# Nanobody mutations at the surface of a DUF1801 protein

The target is a DUF1801 domain-containing protein from Xanthomonadaceae. The nanobody covers a site made of strands, loops and neighboring helices, with a mix of nonpolar and charged side chains. All structures and binding effects described here are computed, not measured.

Target sequence: MKTPRQSAATTNSTAAETQPNLFAALRSLMIPYRSRLDVVHDEDDHFYANCRHLDAKGKAQFFGAVKVSGRKHVVHFMPVYDFPELLSDISPALKKRMQGKSCFNFDALDPALLQELQHLVEQGVARYENAGKL

Starting nanobody: EVQLQASGGGLVQAGGSLRLSCAASGSTYTIFGAAWYRQSPGKERELVAKSHNGSTTYADSVKGRFTISNDAAKNTVDLQMNSLKPEDTAVYYCNADVWIDDGDYAGDEDVWGQGTQVTVSS

Computed backbone of the complex, before any changes:
Amino acid sequence: MKTPRQSAATTNSTAAETQPNLFAALRSLMIPYRSRLDVVHDEDDHFYANCRHLDAKGKAQFFGAVKVSGRKHVVHFMPVYDFPELLSDISPALKKRMQGKSCFNFDALDPALLQELQHLVEQGVARYENAGKL
Amino acid sequence: EVQLQASGGGLVQAGGSLRLSCAASGSTYTIFGAAWYRQSPGKERELVAKSHNGSTTYADSVKGRFTISNDAAKNTVDLQMNSLKPEDTAVYYCNADVWIDDGDYAGDEDVWGQGTQVTVSS
């Protein structure tokens, strides 16, 4: 039984999760793994998740985030911070979007870069699984 | 703006210990990666210890003697240096990857602190 409020105007973006808008597209990169993550924020402009496995000191380990910041959208993806060799073969175009060691900035939907970033996310998740973090 | 301040240096006899501290200031940041480097006169800056989201790496010359640690409550990254040797004499610099979110910009940045002198006498 569905709640009657799920079709209410509070979802304003009626197809927000299936919309081709930039935030939703970037968020969709991490959603397949949601059940194995500890999702801390999942809002219209901010997705933030930790790994469920704790570090050796019992602390939560950041996995990744997608955040709207002005006109830009930032993807933080910690597997490439921990395993920088994952970045060895990324295209110059995707590398140009990087800010620092683990953040990618976008100001427009680019299907080719999104597909490339999706592959990178898949590789990073596999590395985190192999390391026991997922 | 995020600024890193390194402290805890000084003069110590060989075999002694020092604890360096690197503190970040500012209300819109989180340290998620950090490193300590050192530089002796006439030499290039070298990595001493690095912390990557729970993982640590040490230069061979300091393994077993130095320990990098993170204090989330104080938002600091410390370097405990034990069994110090004269060859550890150097200016020590902290470096951190910080998550900055100031409303116009959200991303990670590579930030450096001022150096702190460590002198180990025999």
């Amino acid at each position: 039984m569905k709640t009657p409020r799920q079709s209410a105007a509070t979802t304003n973006s009626t197809a927000a999760e299936t919309q081709p808008n930039l935030f939703a597209a970037l968020r969709s990169l991490m959603i397949p793994y949601r059940s194995r993550l500890d999702v801390v924020h999942d809002e219209d402009d901010h997705f933030y998740a930790n790994c469920r496995h704790l570090d050796a000191k019992g602390k939560a380990q950041f996995f990744g985030a997608v955040k709207v910041s002005g006109r830009k959208h930032v993807v933080h993806f910690m597997p490439v911070y921990d395993f920088p060799e994952l970045l060895s073969d990324i295209s110059p175009a995707l590398k140009k979007r990087m800010q620092g060691k683990s953040c990618f900035n976008f100001d427009a939907l680019d299907p080719a870069l999104l597909q490339e970033l999706q592959h990178l996310v898949e590789q990073g998740v596999a590395r985190y699984e192999n390391a026991g973090k997922l | 703006e995020v600024q890193l301040q390194a402290s805890g240096g000084g003069l110590v006899q060989a075999g002694g210990s020092l604890r360096l501290s690197c503190a970040a200031s500012g209300s819109t940041y989180t340290i998620f990666g950090a490193a300590w480097y050192r530089q002796s006169p006439g030499k290039e800056r070298e990595l001493v210890a690095k912390s990557h989201n729970g993982s640590t790496t040490y230069a061979d010359s300091v393994k077993g003697r130095f320990t990098i640690s993170n204090d989330a409550a104080k938002n600091t990254v410390d370097l405990q240096m034990n069994s110090l040797k004269p060859e550890d004499t150097a200016v020590y610099y902290c470096n951190a990857d910080v998550w900055i979110d100031d409303g116009d910009y959200a991303g990670d940045e590579d930030v450096w602190g001022q150096g702190t002198q460590v002198t180990v006498s025999s």

Numbering runs sequentially along each chain and follows no antibody scheme. Every mutation is in the nanobody and is made on the reference, the best design so far.

## The CDR3 contact face and CDR2

D108E lengthens a CDR3 aspartate that rests against target G100 and C103 and hydrogen-bonds to the K101–C103 backbone and the S102 side chain. Predicted affinity is much higher, and this design becomes the reference. The glutamate keeps most of these contacts and adds a hydrogen bond from its backbone to target Q99. Its longer reach probably seats the carboxylate better against the loop.

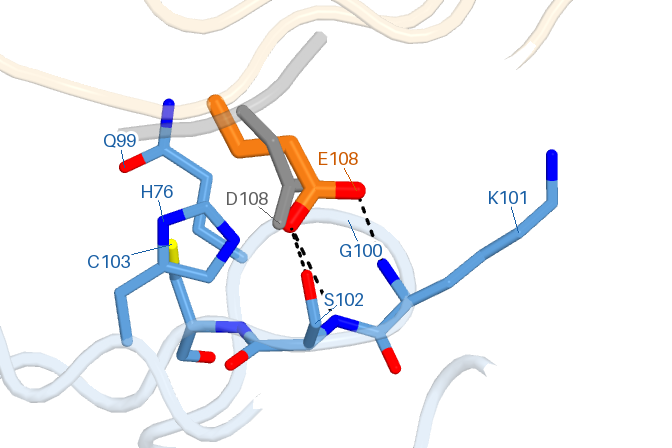
D108E beside target Q99–C103, with the old side chain gray, the new one orange and target residues blue. Here and below, any dashes link polar atoms that lie close in one sampled model; only those that persist from model to model count as bonds in the text.

N53S shortens a CDR2 asparagine that touches and hydrogen-bonds to target D82. Predicted affinity is essentially unchanged, so the reference keeps N53. Serine makes both contacts too, which may explain the tolerance.

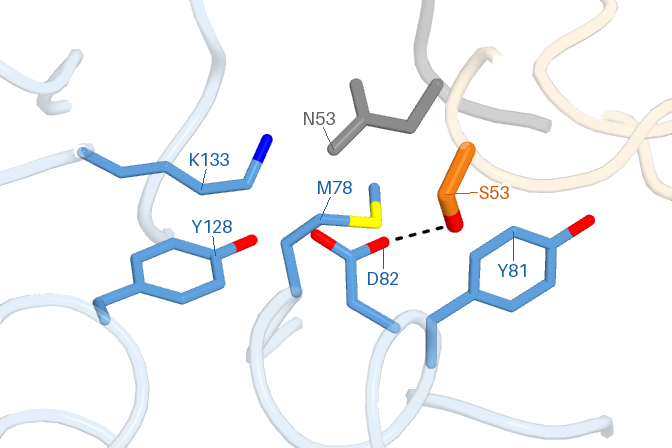
N53S near target M78, D82 and Y128.

W99F replaces a CDR3 tryptophan lying across target K67, V74, H76 and C103. The calculation favors the mutation, and it is carried forward. Phenylalanine retains all but K67, although binder N53 loses its bond to target D82. The smaller ring may fit this strand surface more comfortably.

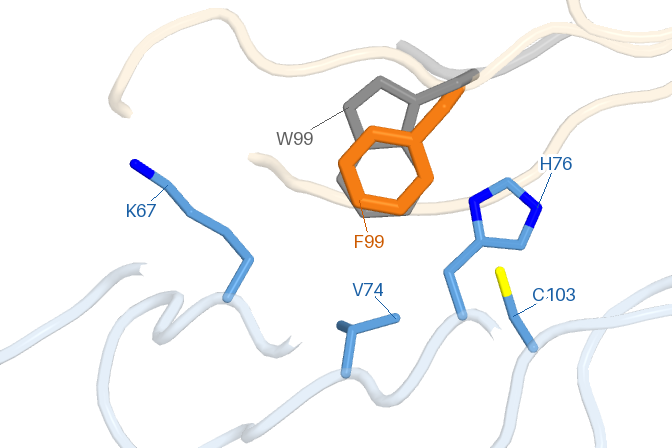
W99F with target K67, V74, H76 and C103.

E108P puts proline in place of the glutamate bonded to the target's Q99–C103 segment. This design is expected to be a much weaker binder, and no reliable pose emerges. Proline has neither a carboxylate nor a backbone NH, so it probably cannot sustain those bonds.

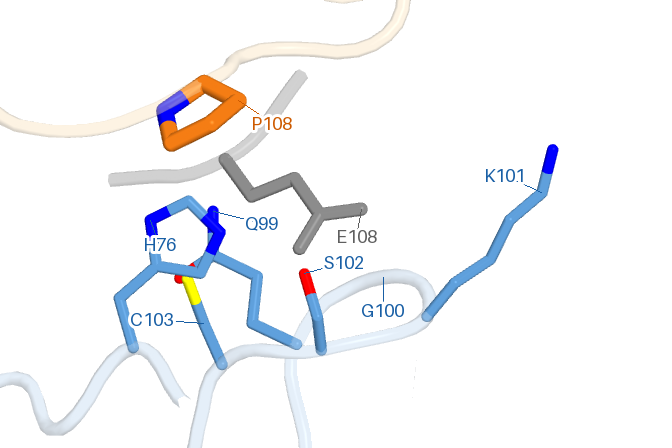
E108P overlaid on the reference pose, beside target Q99–C103.

## Around target Y81 and Q99

K50G and E109Y together change a CDR2 lysine that grazes target Y81 and a CDR3 glutamate that grazes target Q99. The pair is strongly disfavored by the calculation. G50 has no stable contact and Y109 remains peripheral. Binder H52 loses its bond to target D82, while binder N53 leaves target Q61 and F62 and leans on D82. Glycine may loosen CDR2, but the two effects cannot be separated.

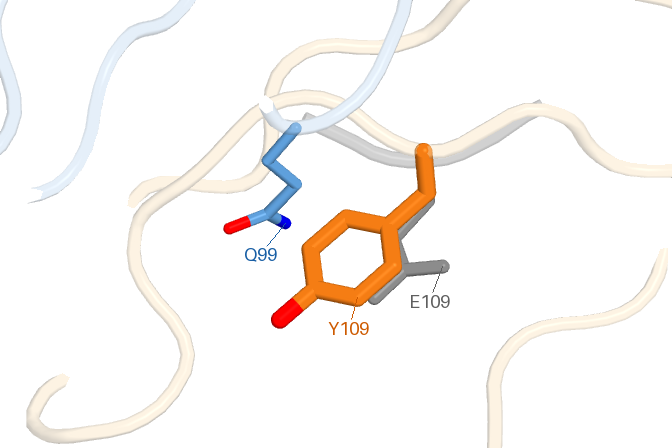
E109Y next to target Q99.

F99P exchanges the ring covering target V74, H76 and C103 for proline. Predicted affinity is far lower, and the nanobody cannot be placed with confidence. Lost aromatic packing and a constrained CDR3 backbone are both plausible causes.

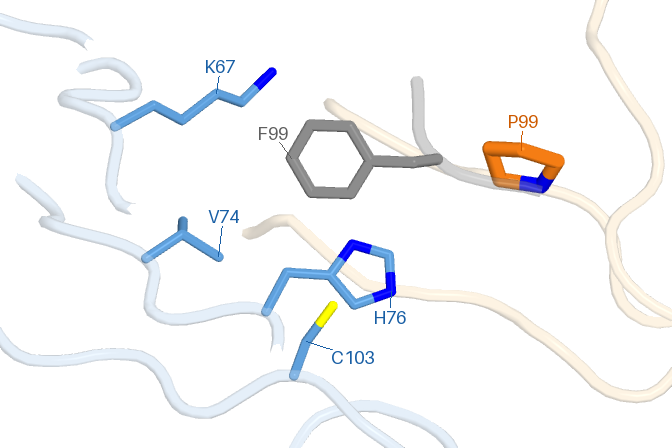
F99P with target V74, H76 and C103.

Y105M replaces a CDR3 tyrosine that hydrogen-bonds to target Q99. The mutation is expected to hurt. Methionine lies against target Q99 and N105 without that bond, and binder A106 loses its backbone bond to target S69. The new packing apparently does not repay these polar losses.

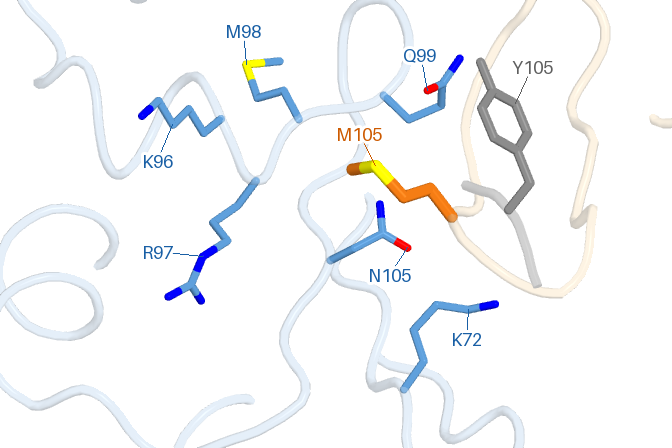
Y105M near target Q99 and N105, with the earlier binder overlaid on the new pose.

G33V adds a side chain to a CDR1 glycine that only brushes target Y81. The calculation strongly disfavors it. Valine presses on Y81 and the pose shifts, costing binder H52 its packing with target D82 and binder N53 its bond to target K133. There seems to be too little room for a branched side chain.

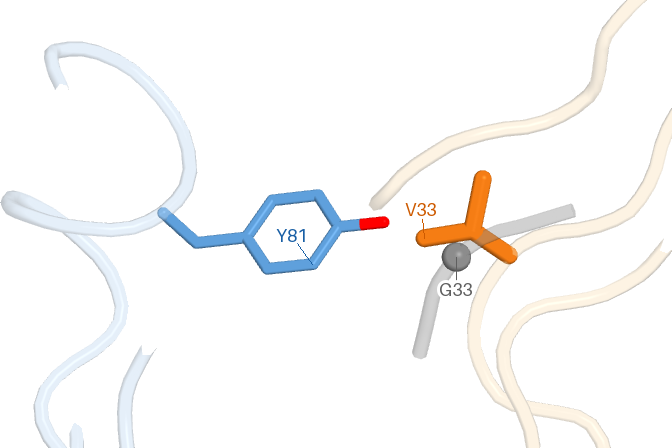
G33V beside target Y81.

E108T offers a short hydroxyl side chain where glutamate bonds to target K101, S102 and C103. Predicted affinity is much lower, with no dependable model of the complex. Threonine probably lacks the reach and charge that suit this loop.

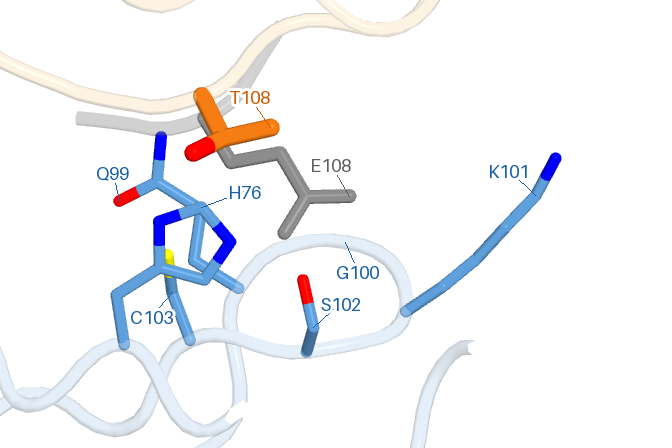
E108T overlaid on the reference pose, beside target Q99–C103.

## The helical side and the CDR3 rim

Y29F and S55W alter a CDR1 tyrosine with no persistent target contact and a CDR2 serine that just reaches target K133. The design is expected to be a stronger binder, and both mutations enter the reference. W55 spreads over target D82, F83, Y128, A131 and K133, while F29 still makes no lasting contact. Binder K50 also settles against target Y81, and binder N53 regains its bond to target D82. The broad indole ring is the likelier source of the gain, though neither mutation is tested alone.

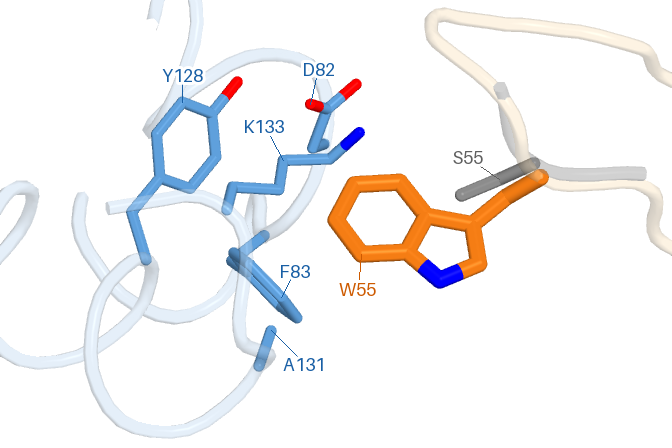
S55W with target D82, F83, Y128, A131 and K133.

G33Y places an aromatic ring at the glycine bordering target Y81. It is expected to hurt badly. Tyrosine contacts Y81 while binder F32 and K50 lose their hold on it, and binder W55 loses target Y128. As with valine, added bulk appears to displace useful contacts.

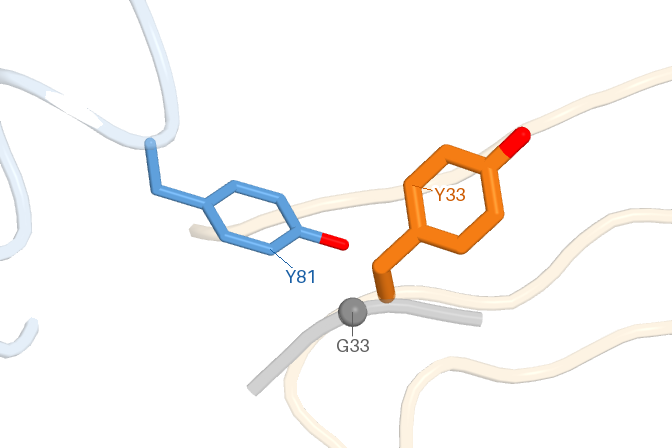
G33Y beside target Y81.

Y105P substitutes proline for the tyrosine bonded to target Q99. Predicted affinity is lower. Proline touches target K72 instead, and binder A106 loses its backbone bond to that lysine. Together with the methionine result, this suggests that tyrosine helps align the adjacent CDR3 backbone.

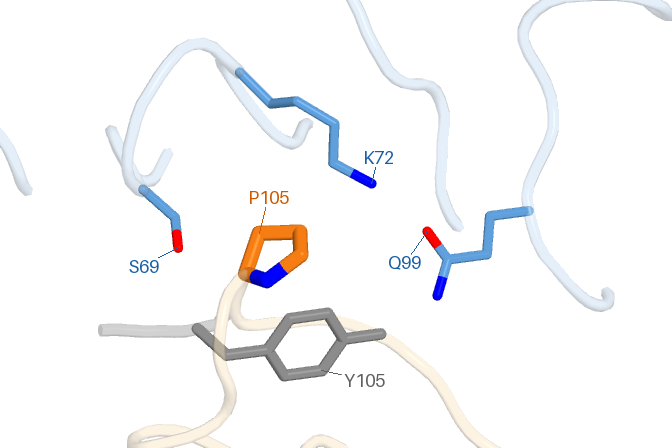
Y105P with target S69, K72 and Q99.

D101E extends a CDR3 aspartate that lies against target K67 and forms a salt bridge with it. The calculation shows no clear preference, and the aspartate stays. Glutamate gives up the packing but preserves the bridge, so charge may matter more than length here.

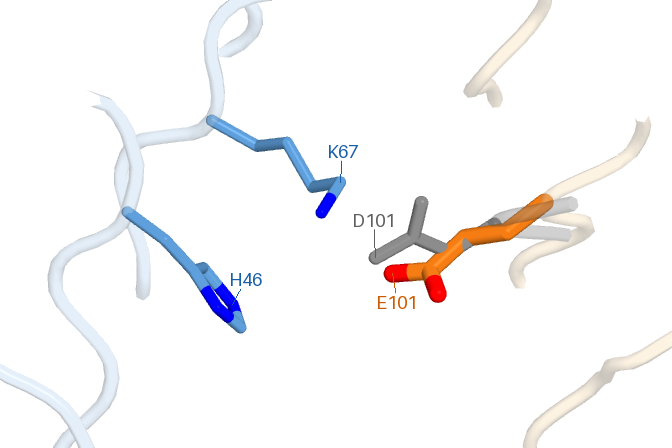
D101E near target H46 and K67.

## Polar contacts of CDR2 and CDR3

N53G removes a side chain that now touches target Q61 and M78 and hydrogen-bonds to D82, Y128 and the F62 backbone. A weaker binder is expected. Only the bond from its backbone to target K133 survives, and binder W55 loses target Y128. Since serine was tolerated in an earlier reference, a small polar side chain may be what this position needs.

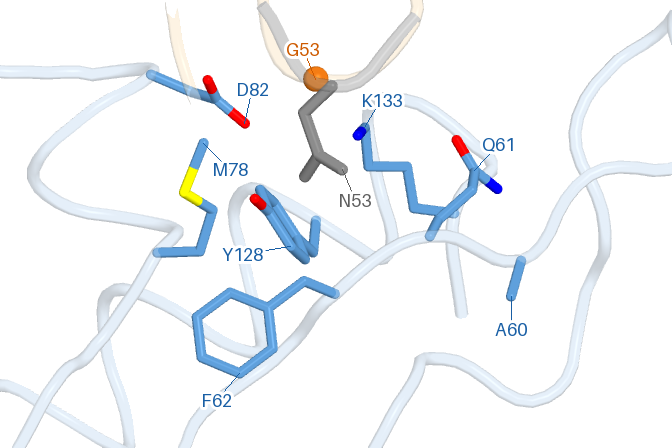
N53G among target Q61, F62, M78, D82, Y128 and K133.

W55R and E108L replace the tryptophan over target F83 and Y128 and the glutamate at target Q99–C103. Predicted affinity is far lower, and the binding pose is uncertain. Arginine brings charge to a largely nonpolar patch near target K133, and the leucine side chain cannot hydrogen-bond to the loop. Either or both could be responsible.

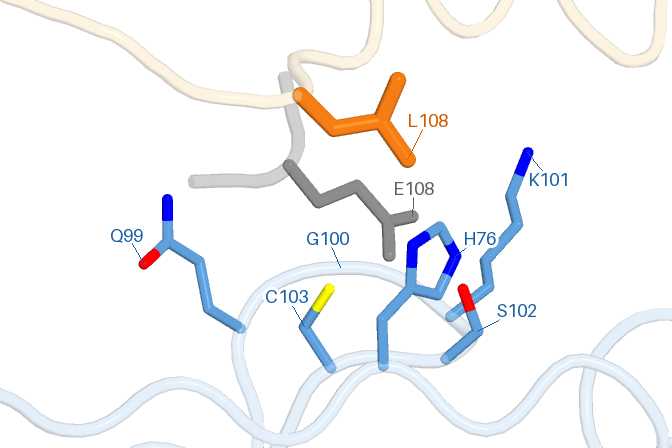
E108L overlaid on the reference pose, beside target Q99–C103.

K50M and N53W change the lysine that rests on target Y81, close to the like-charged target K101, and the asparagine bonded to target F62, D82 and Y128. The calculation strongly disfavors this design and yields no trustworthy pose. Tryptophan may be too large for the asparagine's niche, outweighing any relief of charge repulsion, but losing the lysine may also contribute.

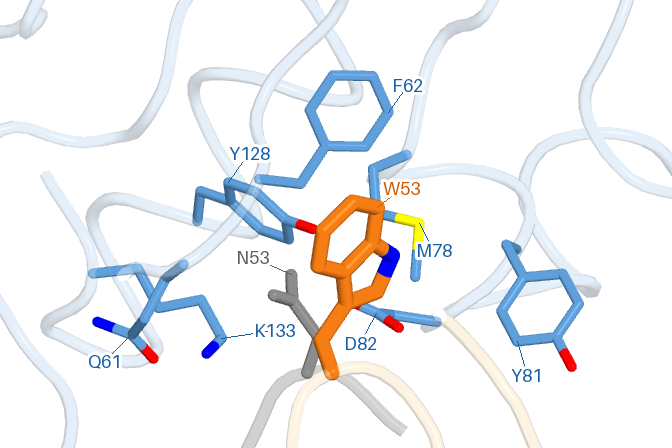
N53W overlaid on the reference pose, near target F62, D82 and Y128.

N53G and F99W combine removal of that same asparagine side chain with a return to tryptophan over target V74, H76 and C103. The combination is expected to hurt. G53 keeps only its backbone bond to target K133, while W99 again reaches target K67. The result agrees with the separate comparisons at each position and suggests that touching more residues need not mean a better fit.

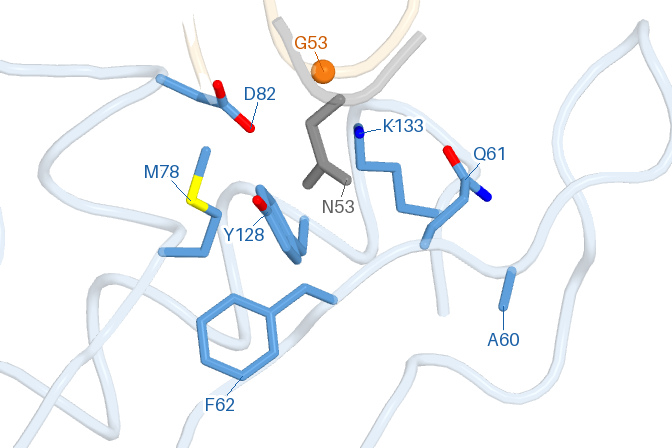
N53G with target Q61, F62, M78, D82, Y128 and K133.

E108S shortens the glutamate that engages target Q99–C103. Predicted affinity is much lower. Serine retains the backbone bond to target Q99 and touches C103, but the hydrogen bonds to K101, S102 and C103 disappear. This points to the carboxylate as the main contribution of the position.

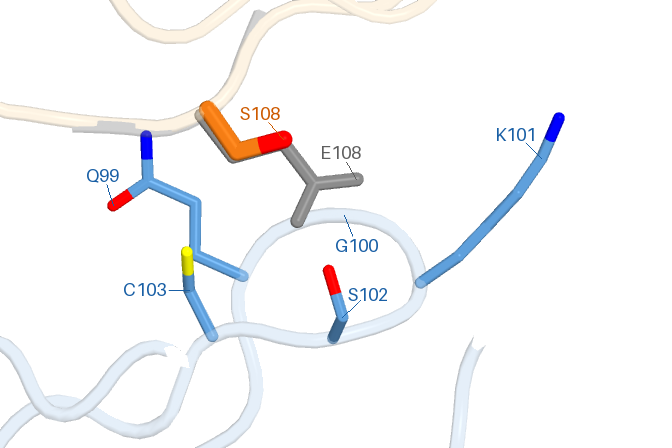
E108S beside target Q99–C103.

## The assembled interface

The best design carries Y29F, S55W, W99F and D108E. Its predicted affinity is much higher than that of the starting nanobody, and its interface is modelled with confidence.

Final nanobody: EVQLQASGGGLVQAGGSLRLSCAASGSTFTIFGAAWYRQSPGKERELVAKSHNGWTTYADSVKGRFTISNDAAKNTVDLQMNSLKPEDTAVYYCNADVFIDDGDYAGEEDVWGQGTQVTVSS

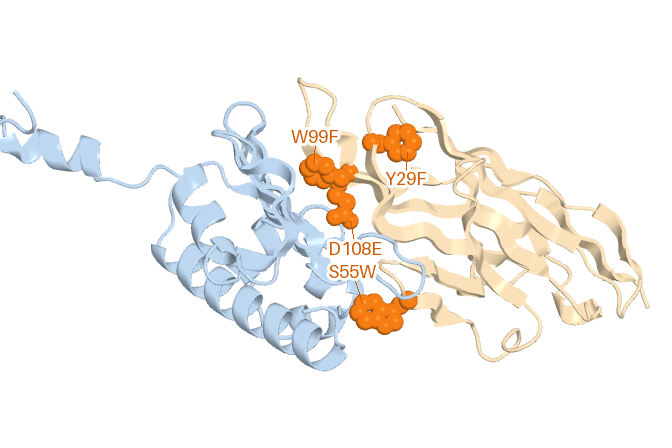
The final complex, with the target pale blue, the nanobody pale orange and the mutated side chains as orange spheres.

In CDR3, the predictions favor glutamate at binder position 108, long enough to bond well with the target's K101–C103 backbone, and phenylalanine at 99 over target V74, H76 and C103. They prefer tyrosine at 105 and accept either acidic residue at 101, opposite target K67. In CDR2, they favor a small hydrogen-bonding side chain at 53 and, probably, a broad aromatic at 55 against target F83 and Y128. Binder F32, K50, H52 and D97 surround target Y81, an arrangement that glycine at 33 appears to leave room for.

The predictions argue against short, neutral side chains at binder position 108, proline at 99, 105 or 108, bulk at 33 and glycine at 53. Replacing K50 also calls for caution, although that evidence comes only from paired mutations.